# Reading a nanobody interface on an HMA domain

How can one binder suit a surface that mixes greasy side chains, polar backbone and charges of both signs? That is the problem posed by this site of helix, strand and loop on an HMA domain-containing protein from Actinomycetota.

Target sequence: MTVVTETLQVSGIRCERCVERLAAALRDHDGLEGANANLMGVVTLSWDDERTDRGHLLDAMSRAGFHEVATAE

Starting nanobody (VHH): QVQLVESGGGLVQPGRSLRLSCAASGYSSFFILMAWYRQAPGKQRELVASILSSGRTNYADSVKGRFTISRDNGKNTVYLQMNSLKPEDTAVYYCNVDHSDYWGQGTQVTVSS

Predicted complex (target, then binder):
Amino acid sequence: MTVVTETLQVSGIRCERCVERLAAALRDHDGLEGANANLMGVVTLSWDDERTDRGHLLDAMSRAGFHEVATAE
Amino acid sequence: QVQLVESGGGLVQPGRSLRLSCAASGYSSFFILMAWYRQAPGKQRELVASILSSGRTNYADSVKGRFTISRDNGKNTVYLQMNSLKPEDTAVYYCNVDHSDYWGQGTQVTVSS
């Protein structure tokens, strides 16, 4: 197994309830091994590259209303 | 921000048991992976056992059959039951969550006659 960690900027995170909604959207995703978010929208994901990938995780977040955004310059 | 507090270590004779506990807290109380690591003097920190929120576990070969990891998701607490302890299990034991960079002080386990 290979664990990949990525930090990304995500739209839609404005309060603690948003963080809880993000966690609920990802909690049972097969292959996810970590998710941390802050109120500035910075999300750090860790996953097993043999079970899932970045695209599937972003899709799960998007279905809950959370979208990756470009990193601020 | 994640705070980790390990407890349950001590000095025991070979063949005895210890149970470690770790309480995890922070801005979010949602943790997917909880794990125990250990580090002996002069050695690298190594994974001992891990458990996912689903209950799926993984163990280092050196502890399989002797150690059991468990968790209480309602309390964000992870446990390590260590049976049949050997001198080579002597180390500082650390817990970790979600492959994070946050670490606690650890708890010393010493197995010596």

Residues are numbered sequentially along each chain, not by an antibody scheme. All structures and binding outcomes here are computed, and none is measured. Each candidate makes substitutions in the nanobody and is compared with the baseline, the best design so far.

## CDR1 and its neighbors

Q: In the binder's CDR1, Ser28 grazes the target's Val19, while Ile32 rests against target Leu32, Glu33 and Gly34. What does S28G+I32N do?

A: The calculation strongly disfavors it and yields no reliable complex. A polar amide may be a poor replacement for isoleucine's nonpolar surface, though the glycine could also contribute.

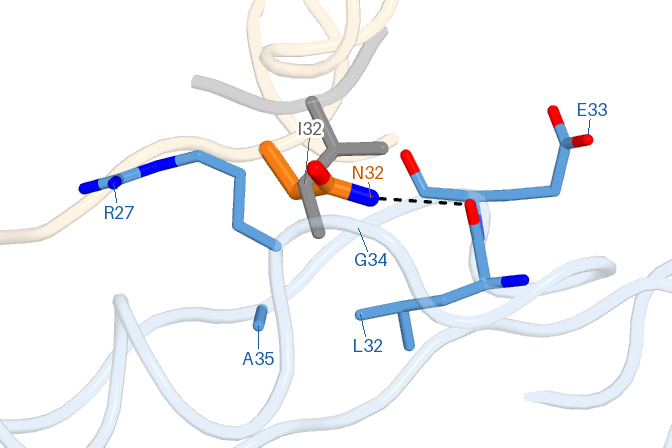
I32N beside target Leu32, Glu33 and Gly34, with the old side chain gray, the new one orange and target residues blue. Throughout, dashed lines are the polar contacts of just the one model drawn; the text goes by what most predictions agree on, which may be fewer bonds.

Q: Binder Tyr27 leans on the target's Leu39, and binder Leu33 on its Glu33. How does Y27E+L33D fare?

A: Predicted binding is far weaker, with no settled placement. Aspartate would put a negative charge beside the target's Glu33, so repulsion is a plausible cause.

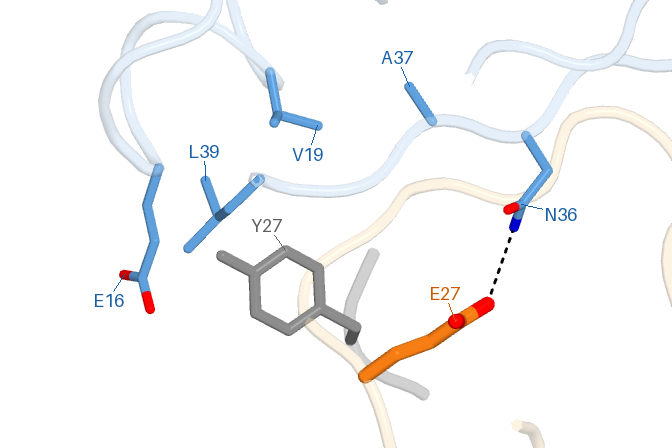
Y27E with target Glu16, Val19 and Leu39.

Q: Y27R+I32L replaces the tyrosine against target Leu39 and the isoleucine against target Leu32, Glu33 and Gly34. What follows?

A: A large predicted loss, with no trustworthy geometry. Leucine is as greasy as isoleucine but branches farther from the backbone, so shape may matter here, unless the arginine is responsible.

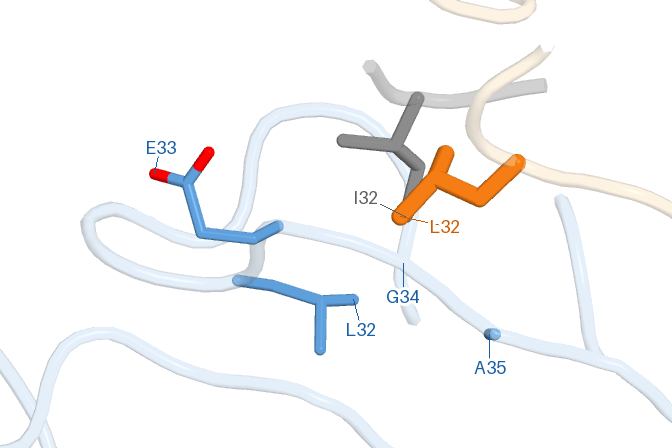
I32L near target Leu32, Glu33, Gly34 and Ala35.

Q: Binder Phe30 lies against the target's Arg27. Asp98, in CDR3, touches target Gly34 and hydrogen-bonds to the backbone of target Ala35. What about F30H+D98P?

A: It is predicted to bind much worse, and its position is uncertain. Proline's side chain cannot make aspartate's hydrogen bond, and histidine is more polar than phenylalanine. Either could be costly.

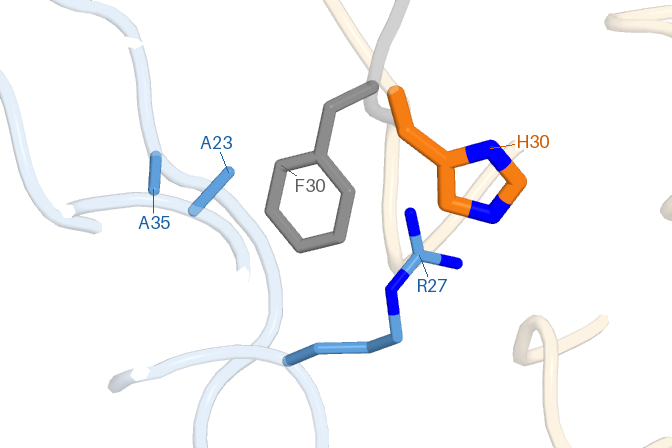
F30H, overlaid on the earlier design's pose, with target Ala23, Arg27 and Ala35.

Q: I32D+R56K changes the binder's contact with target Leu32, Glu33 and Gly34, along with a CDR2 arginine near the like-charged target Arg51. What is the result?

A: Predicted binding falls sharply, and no dependable model emerges. Lysine preserves the positive charge, so suspicion falls mainly on placing aspartate against a leucine and a glutamate.

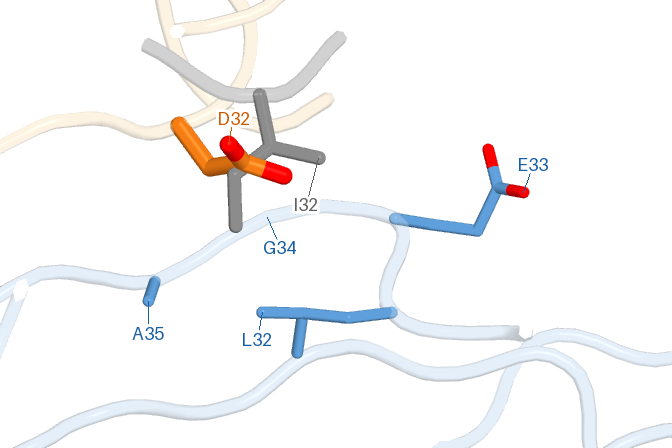
I32D facing target Leu32, Glu33 and Gly34.

## Around the target's Glu33 and helix

Q: The binder's Leu33 and Leu52 both press on the target's Glu33. How does L33S+L52I compare?

A: The calculation disfavors it, and the docking is unresolved. Serine may be too short to replace leucine's contact, while isoleucine alters the shape alongside it.

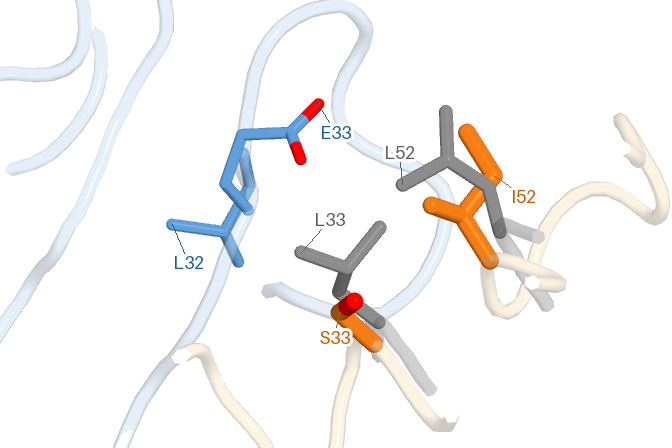
L33S+L52I with target Leu32 and Glu33.

Q: Binder Phe30 rests on the target's Arg27, which binder Ser53 only brushes. What does F30L+S53A do?

A: Predicted binding is essentially unchanged, and the baseline stays. Ala53 now contacts target Arg27. Leu30 meets target Leu22, Ala23, Ala35 and Asn36 and forms a backbone hydrogen bond with Ala35. Binder Ser28 gains a backbone bond to target Ala37, but binder Asp98 loses its bond to target Ala35. The gains and losses may cancel.

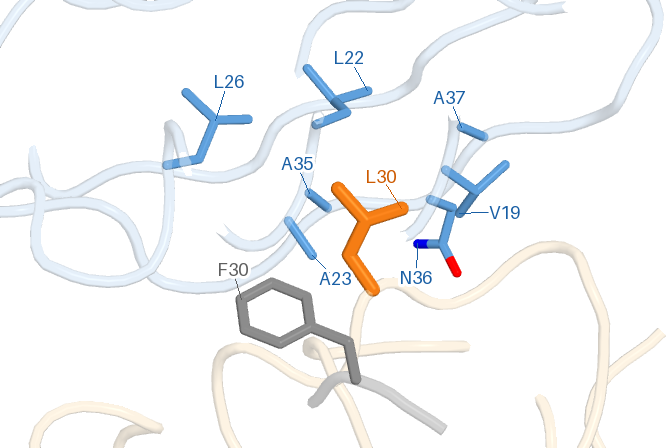
F30L among target Leu22, Ala23, Ala35 and Asn36.

Q: L33R+S53T replaces the leucine against the target's Glu33 and the serine lightly touching its Arg27. What happens?

A: The pair is predicted to boost binding and becomes the baseline. Binder Arg33 keeps the contact with target Glu33 and adds a salt bridge, while binder Thr53 hydrogen-bonds to the backbone of target Arg27. Binder Phe30 leaves that arginine for the target's Val19 and Leu22, and binder Ser28 gains a backbone bond to target Ala37. Charge pairing and better nonpolar packing probably help, but neither substitution can be credited alone.

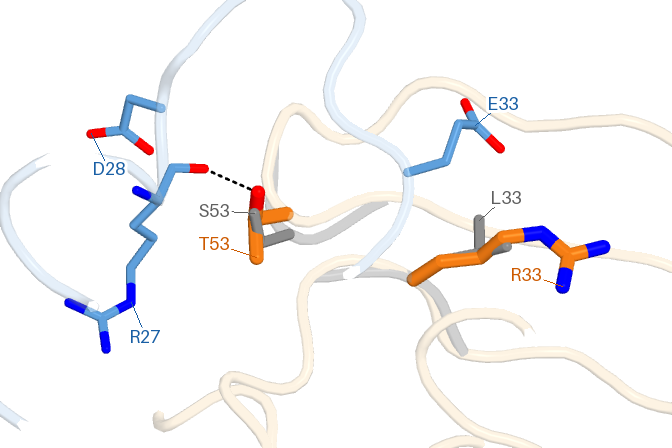
L33R+S53T with target Arg27, Asp28 and Glu33.

Q: Binder Ser28 now bonds backbone to backbone with target Ala37, and binder Thr53 bonds to the backbone of target Arg27. How does S28T+T53S fare?

A: Predicted binding is weaker. Ser53 keeps its hydrogen bond, but Thr28 merely skims target Val19, Asn36 and Ala37. Binder Phe30 returns to target Arg27, losing target Val19, Leu22 and a backbone bond to Ala35. Threonine's branch at position 28 may keep the loop from lying close to the strand.

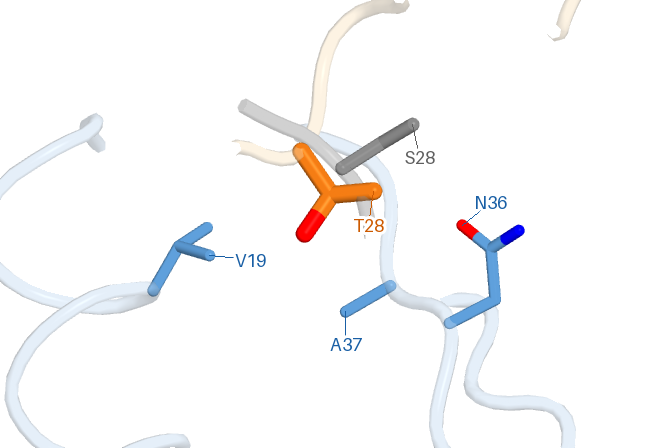
S28T beside target Val19, Asn36 and Ala37.

## The target's strand and its flanks

Q: Next to binder Ser28, with its backbone bond to target Ala37, Ser29 makes slight contact with target Ala35 and Asn36. What does S28D+S29Q bring?

A: A large predicted loss, without a credible bound arrangement. Bulkier side chains, one of them charged, may disturb the loop's backbone pairing.

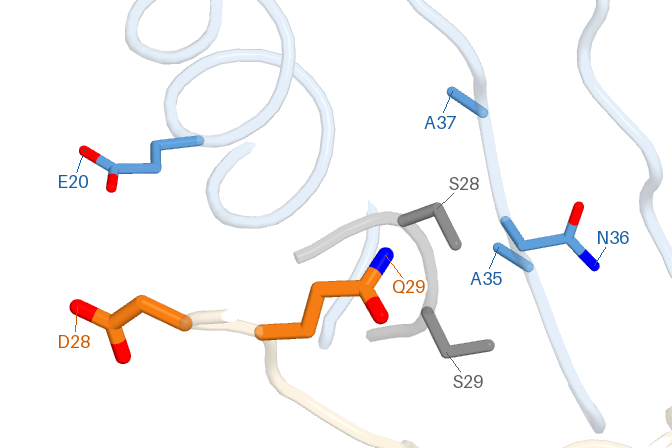
S28D+S29Q, overlaid on the earlier design's pose, with target Glu20, Ala35, Asn36 and Ala37.

Q: Binder Ile32 touches target Arg27, Leu32, Glu33 and Gly34, and binder Arg33 forms a salt bridge with target Glu33. What about I32T+R33N?

A: The calculation heavily disfavors it and cannot place it reliably. Threonine keeps isoleucine's branching with less nonpolar surface, and neutral asparagine cannot form a salt bridge. Both changes may cost binding.

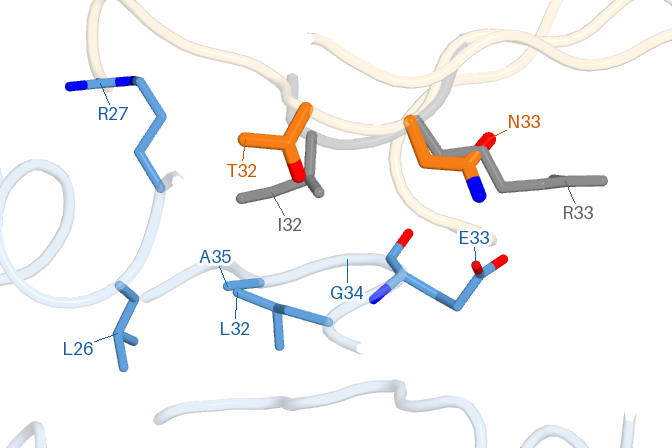
I32T+R33N, overlaid on the earlier design's pose, near target Arg27, Leu32, Glu33 and Gly34.

Q: Binder Phe30 nestles among target Val19, Leu22, Ala23, Ala35 and Ala37, bonding to Ala35 through its backbone. Binder Asp98 touches target Gly34 and also bonds to the Ala35 backbone. How does F30M+D98Y do?

A: It is predicted to bind far worse, with no clear docking. Flexible methionine may fill the hollow less well than a ring, and tyrosine is probably too bulky to copy aspartate's bond.

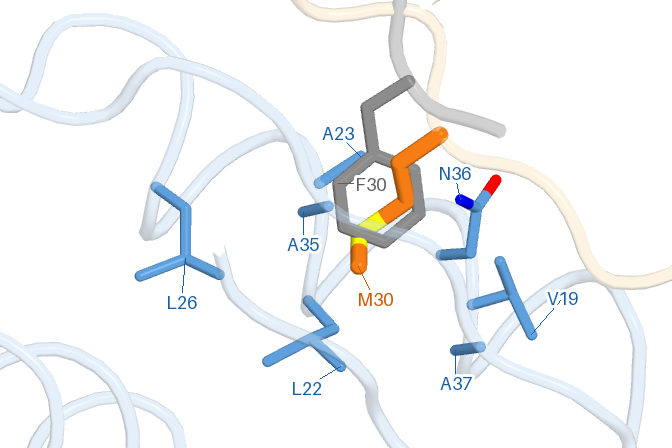
F30M among target Val19, Leu22, Ala23, Ala35 and Ala37.

Q: L52E+D98E changes a binder leucine that grazes target Leu32 and Glu33, and the aspartate bonded to the target's Ala35 backbone. What is the effect?

A: Predicted binding drops steeply, and the complex is ill defined. Binder Glu52 could repel target Glu33, while the longer acid at position 98 may overshoot its partner.

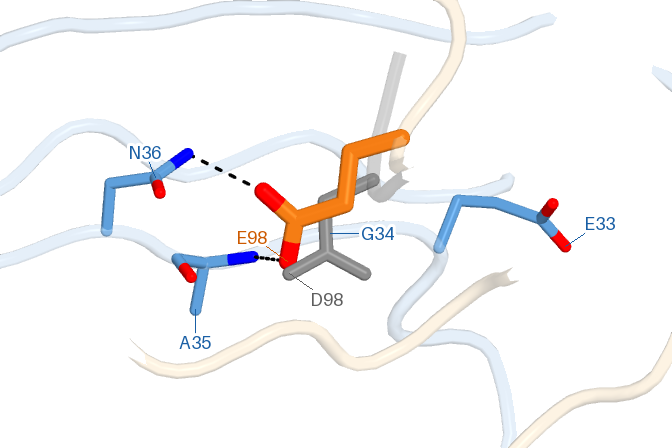
D98E beside target Gly34, Ala35 and Asn36.

Q: Binder Phe30 sits between the target's helix and strand, and binder Arg56 remains close to target Arg51. What does F30L+R56I do?

A: It is predicted to diminish binding. Leu30 keeps the backbone bond to target Ala35 and touches target Leu22, Ala23 and Asn36, but misses Val19 and Ala37. Ile56 finds no lasting contact, and binder His99 loses its contact with target Val3. Leucine appeared in a neutral pair earlier, when Phe30 lay elsewhere. Here it may give up the ring's wider reach, although Ile56 could share the blame.

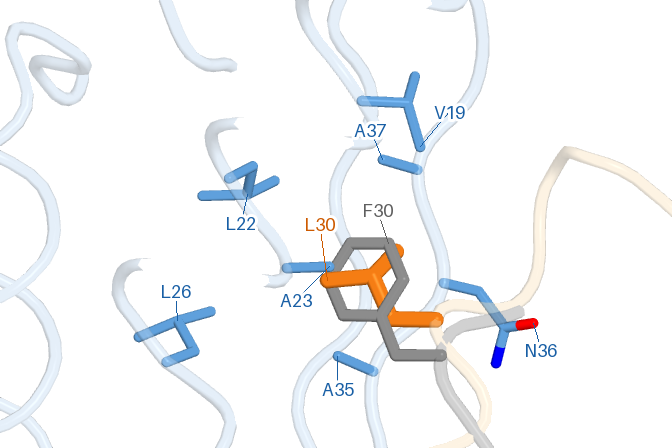
F30L with target Val19, Leu22, Ala23, Ala35 and Ala37.

Q: Binder Arg33 pairs with target Glu33, while binder Arg56 neighbors target Arg51. How does R33K+R56Y compare?

A: A large predicted loss results, with no convincing placement. Lysine keeps the charge but lacks arginine's flat, branched hydrogen-bonding group. That may matter, as may the tyrosine.

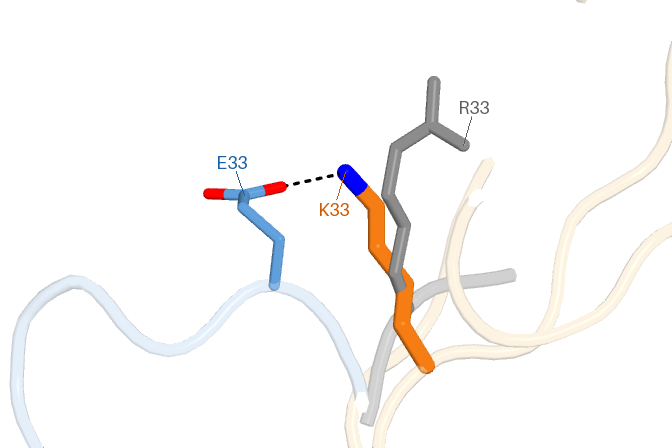
R33K next to target Glu33.

## The outer stretch of CDR1, with CDR2 and CDR3

Q: In this baseline, binder Tyr27 lies against target Glu16, and binder Ser28 bonds through its backbone to target Ala37. What does Y27N+S28G do?

A: The calculation favors it, and it is carried forward as the baseline. Asn27 has no steady partner, Gly28 keeps the backbone bond, and binder Phe30 adds contact with target Asn36. Smaller residues may let the loop settle against the strand, though the contacts explain little of the gain. Since S28G also appeared in the first candidate, that loss more likely reflects I32N or the different baseline.

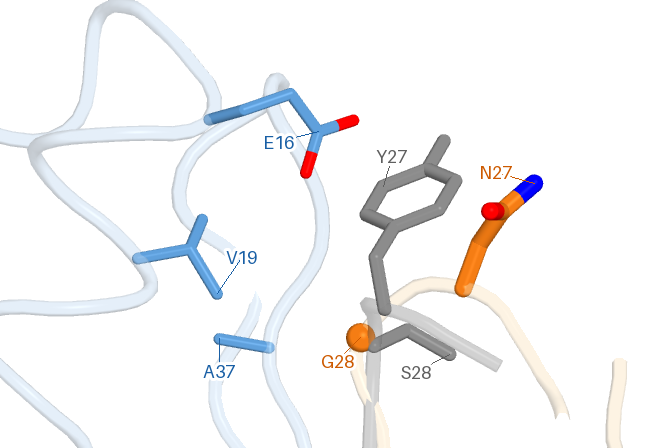
Y27N+S28G with target Glu16, Val19 and Ala37.

Q: Binder Ser29 lightly touches target Ala35 and Asn36, and binder Arg56 is still near target Arg51. What follows from S29E+R56L?

A: Predicted binding is much weaker, and the binder has no assured position. Glutamate may crowd the strand or repel the target's nearby Glu16 and Glu20. Any relief from removing the like charge at position 56 is evidently not enough.

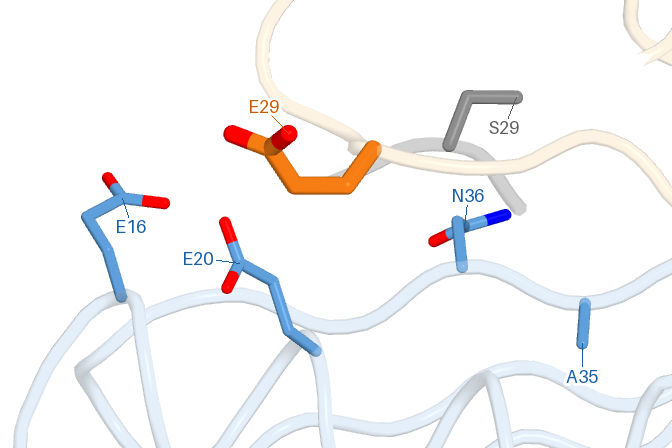
S29E, overlaid on the earlier design's pose, with target Glu16, Glu20, Ala35 and Asn36.

Q: I32S+D98Y replaces the isoleucine against target Arg27, Leu32, Glu33 and Gly34, and the aspartate bonded to target Ala35. How does it fare?

A: It is predicted to diminish binding greatly, leaving no reliable structure. Serine probably leaves a gap, while tyrosine adds bulk where a short acid reached the strand.

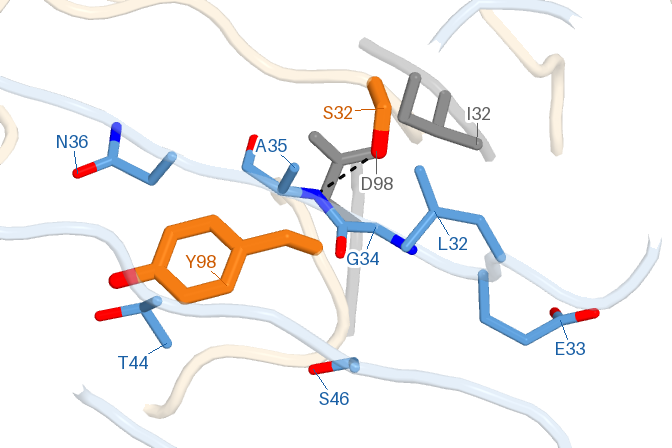
I32S+D98Y along target Leu32, Glu33, Gly34 and Ala35.

Q: Binder Leu52 just reaches target Leu32 and Glu33, and binder Asp98 touches Gly34 and bonds to Ala35 on the target. What about L52I+D98E?

A: The calculation strongly disfavors it, and the binding geometry stays uncertain. With no acid added at position 52 this time, the extra length of Glu98 looks more suspect. However, L52I also appeared in an earlier predicted loss.

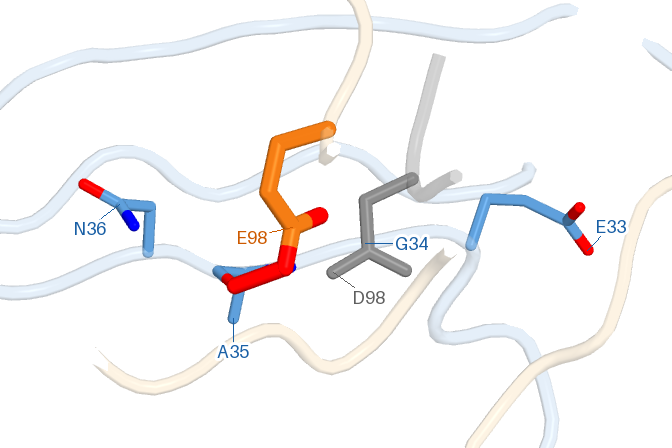
D98E with target Glu33, Gly34, Ala35 and Asn36.

## The whole interface

The best design combines Y27N+S28G+L33R+S53T. It is predicted to bind far better than the starting nanobody, with moderate confidence in the modelled interface.

Final sequence: QVQLVESGGGLVQPGRSLRLSCAASGNGSFFIRMAWYRQAPGKQRELVASILTSGRTNYADSVKGRFTISRDNGKNTVYLQMNSLKPEDTAVYYCNVDHSDYWGQGTQVTVSS

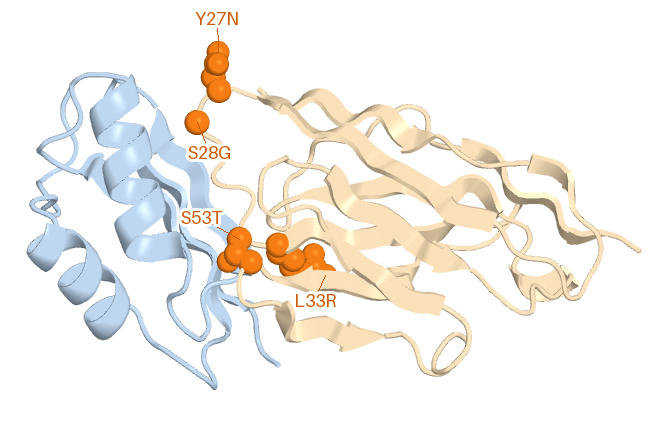
The final complex, with the target pale blue, the binder pale orange and side chains that differ from the start as orange spheres.

Because substitutions came in pairs, preferences at single positions are inferences. The predictions favor a binder that follows the target's strand, with backbone hydrogen bonds from binder Gly28 to target Ala37 and from binder Phe30 to target Ala35. Small residues appear to suit binder positions 28 and 29, and position 27 needs no aromatic ring. Position 30 seems to want a large nonpolar side chain reaching target Val19, Leu22 and Ala23, and position 32 an isoleucine against target Arg27, Leu32, Glu33 and Gly34.

Among polar contacts, the predictions favor arginine at binder position 33 for the target's Glu33, a hydroxyl-bearing residue at 53 for the backbone of target Arg27, and a short acid at 98 for the backbone of target Ala35. Binder His99, never substituted, touches target Val3 and hydrogen-bonds to target Glu33.

The predictions argue against acids near the target's Glu33, polar residues at binder position 32, bulk at 28 and 29, and longer or proline side chains at 98. Binder Arg56 looks awkward beside target Arg51, yet every candidate that replaces it is predicted to bind worse.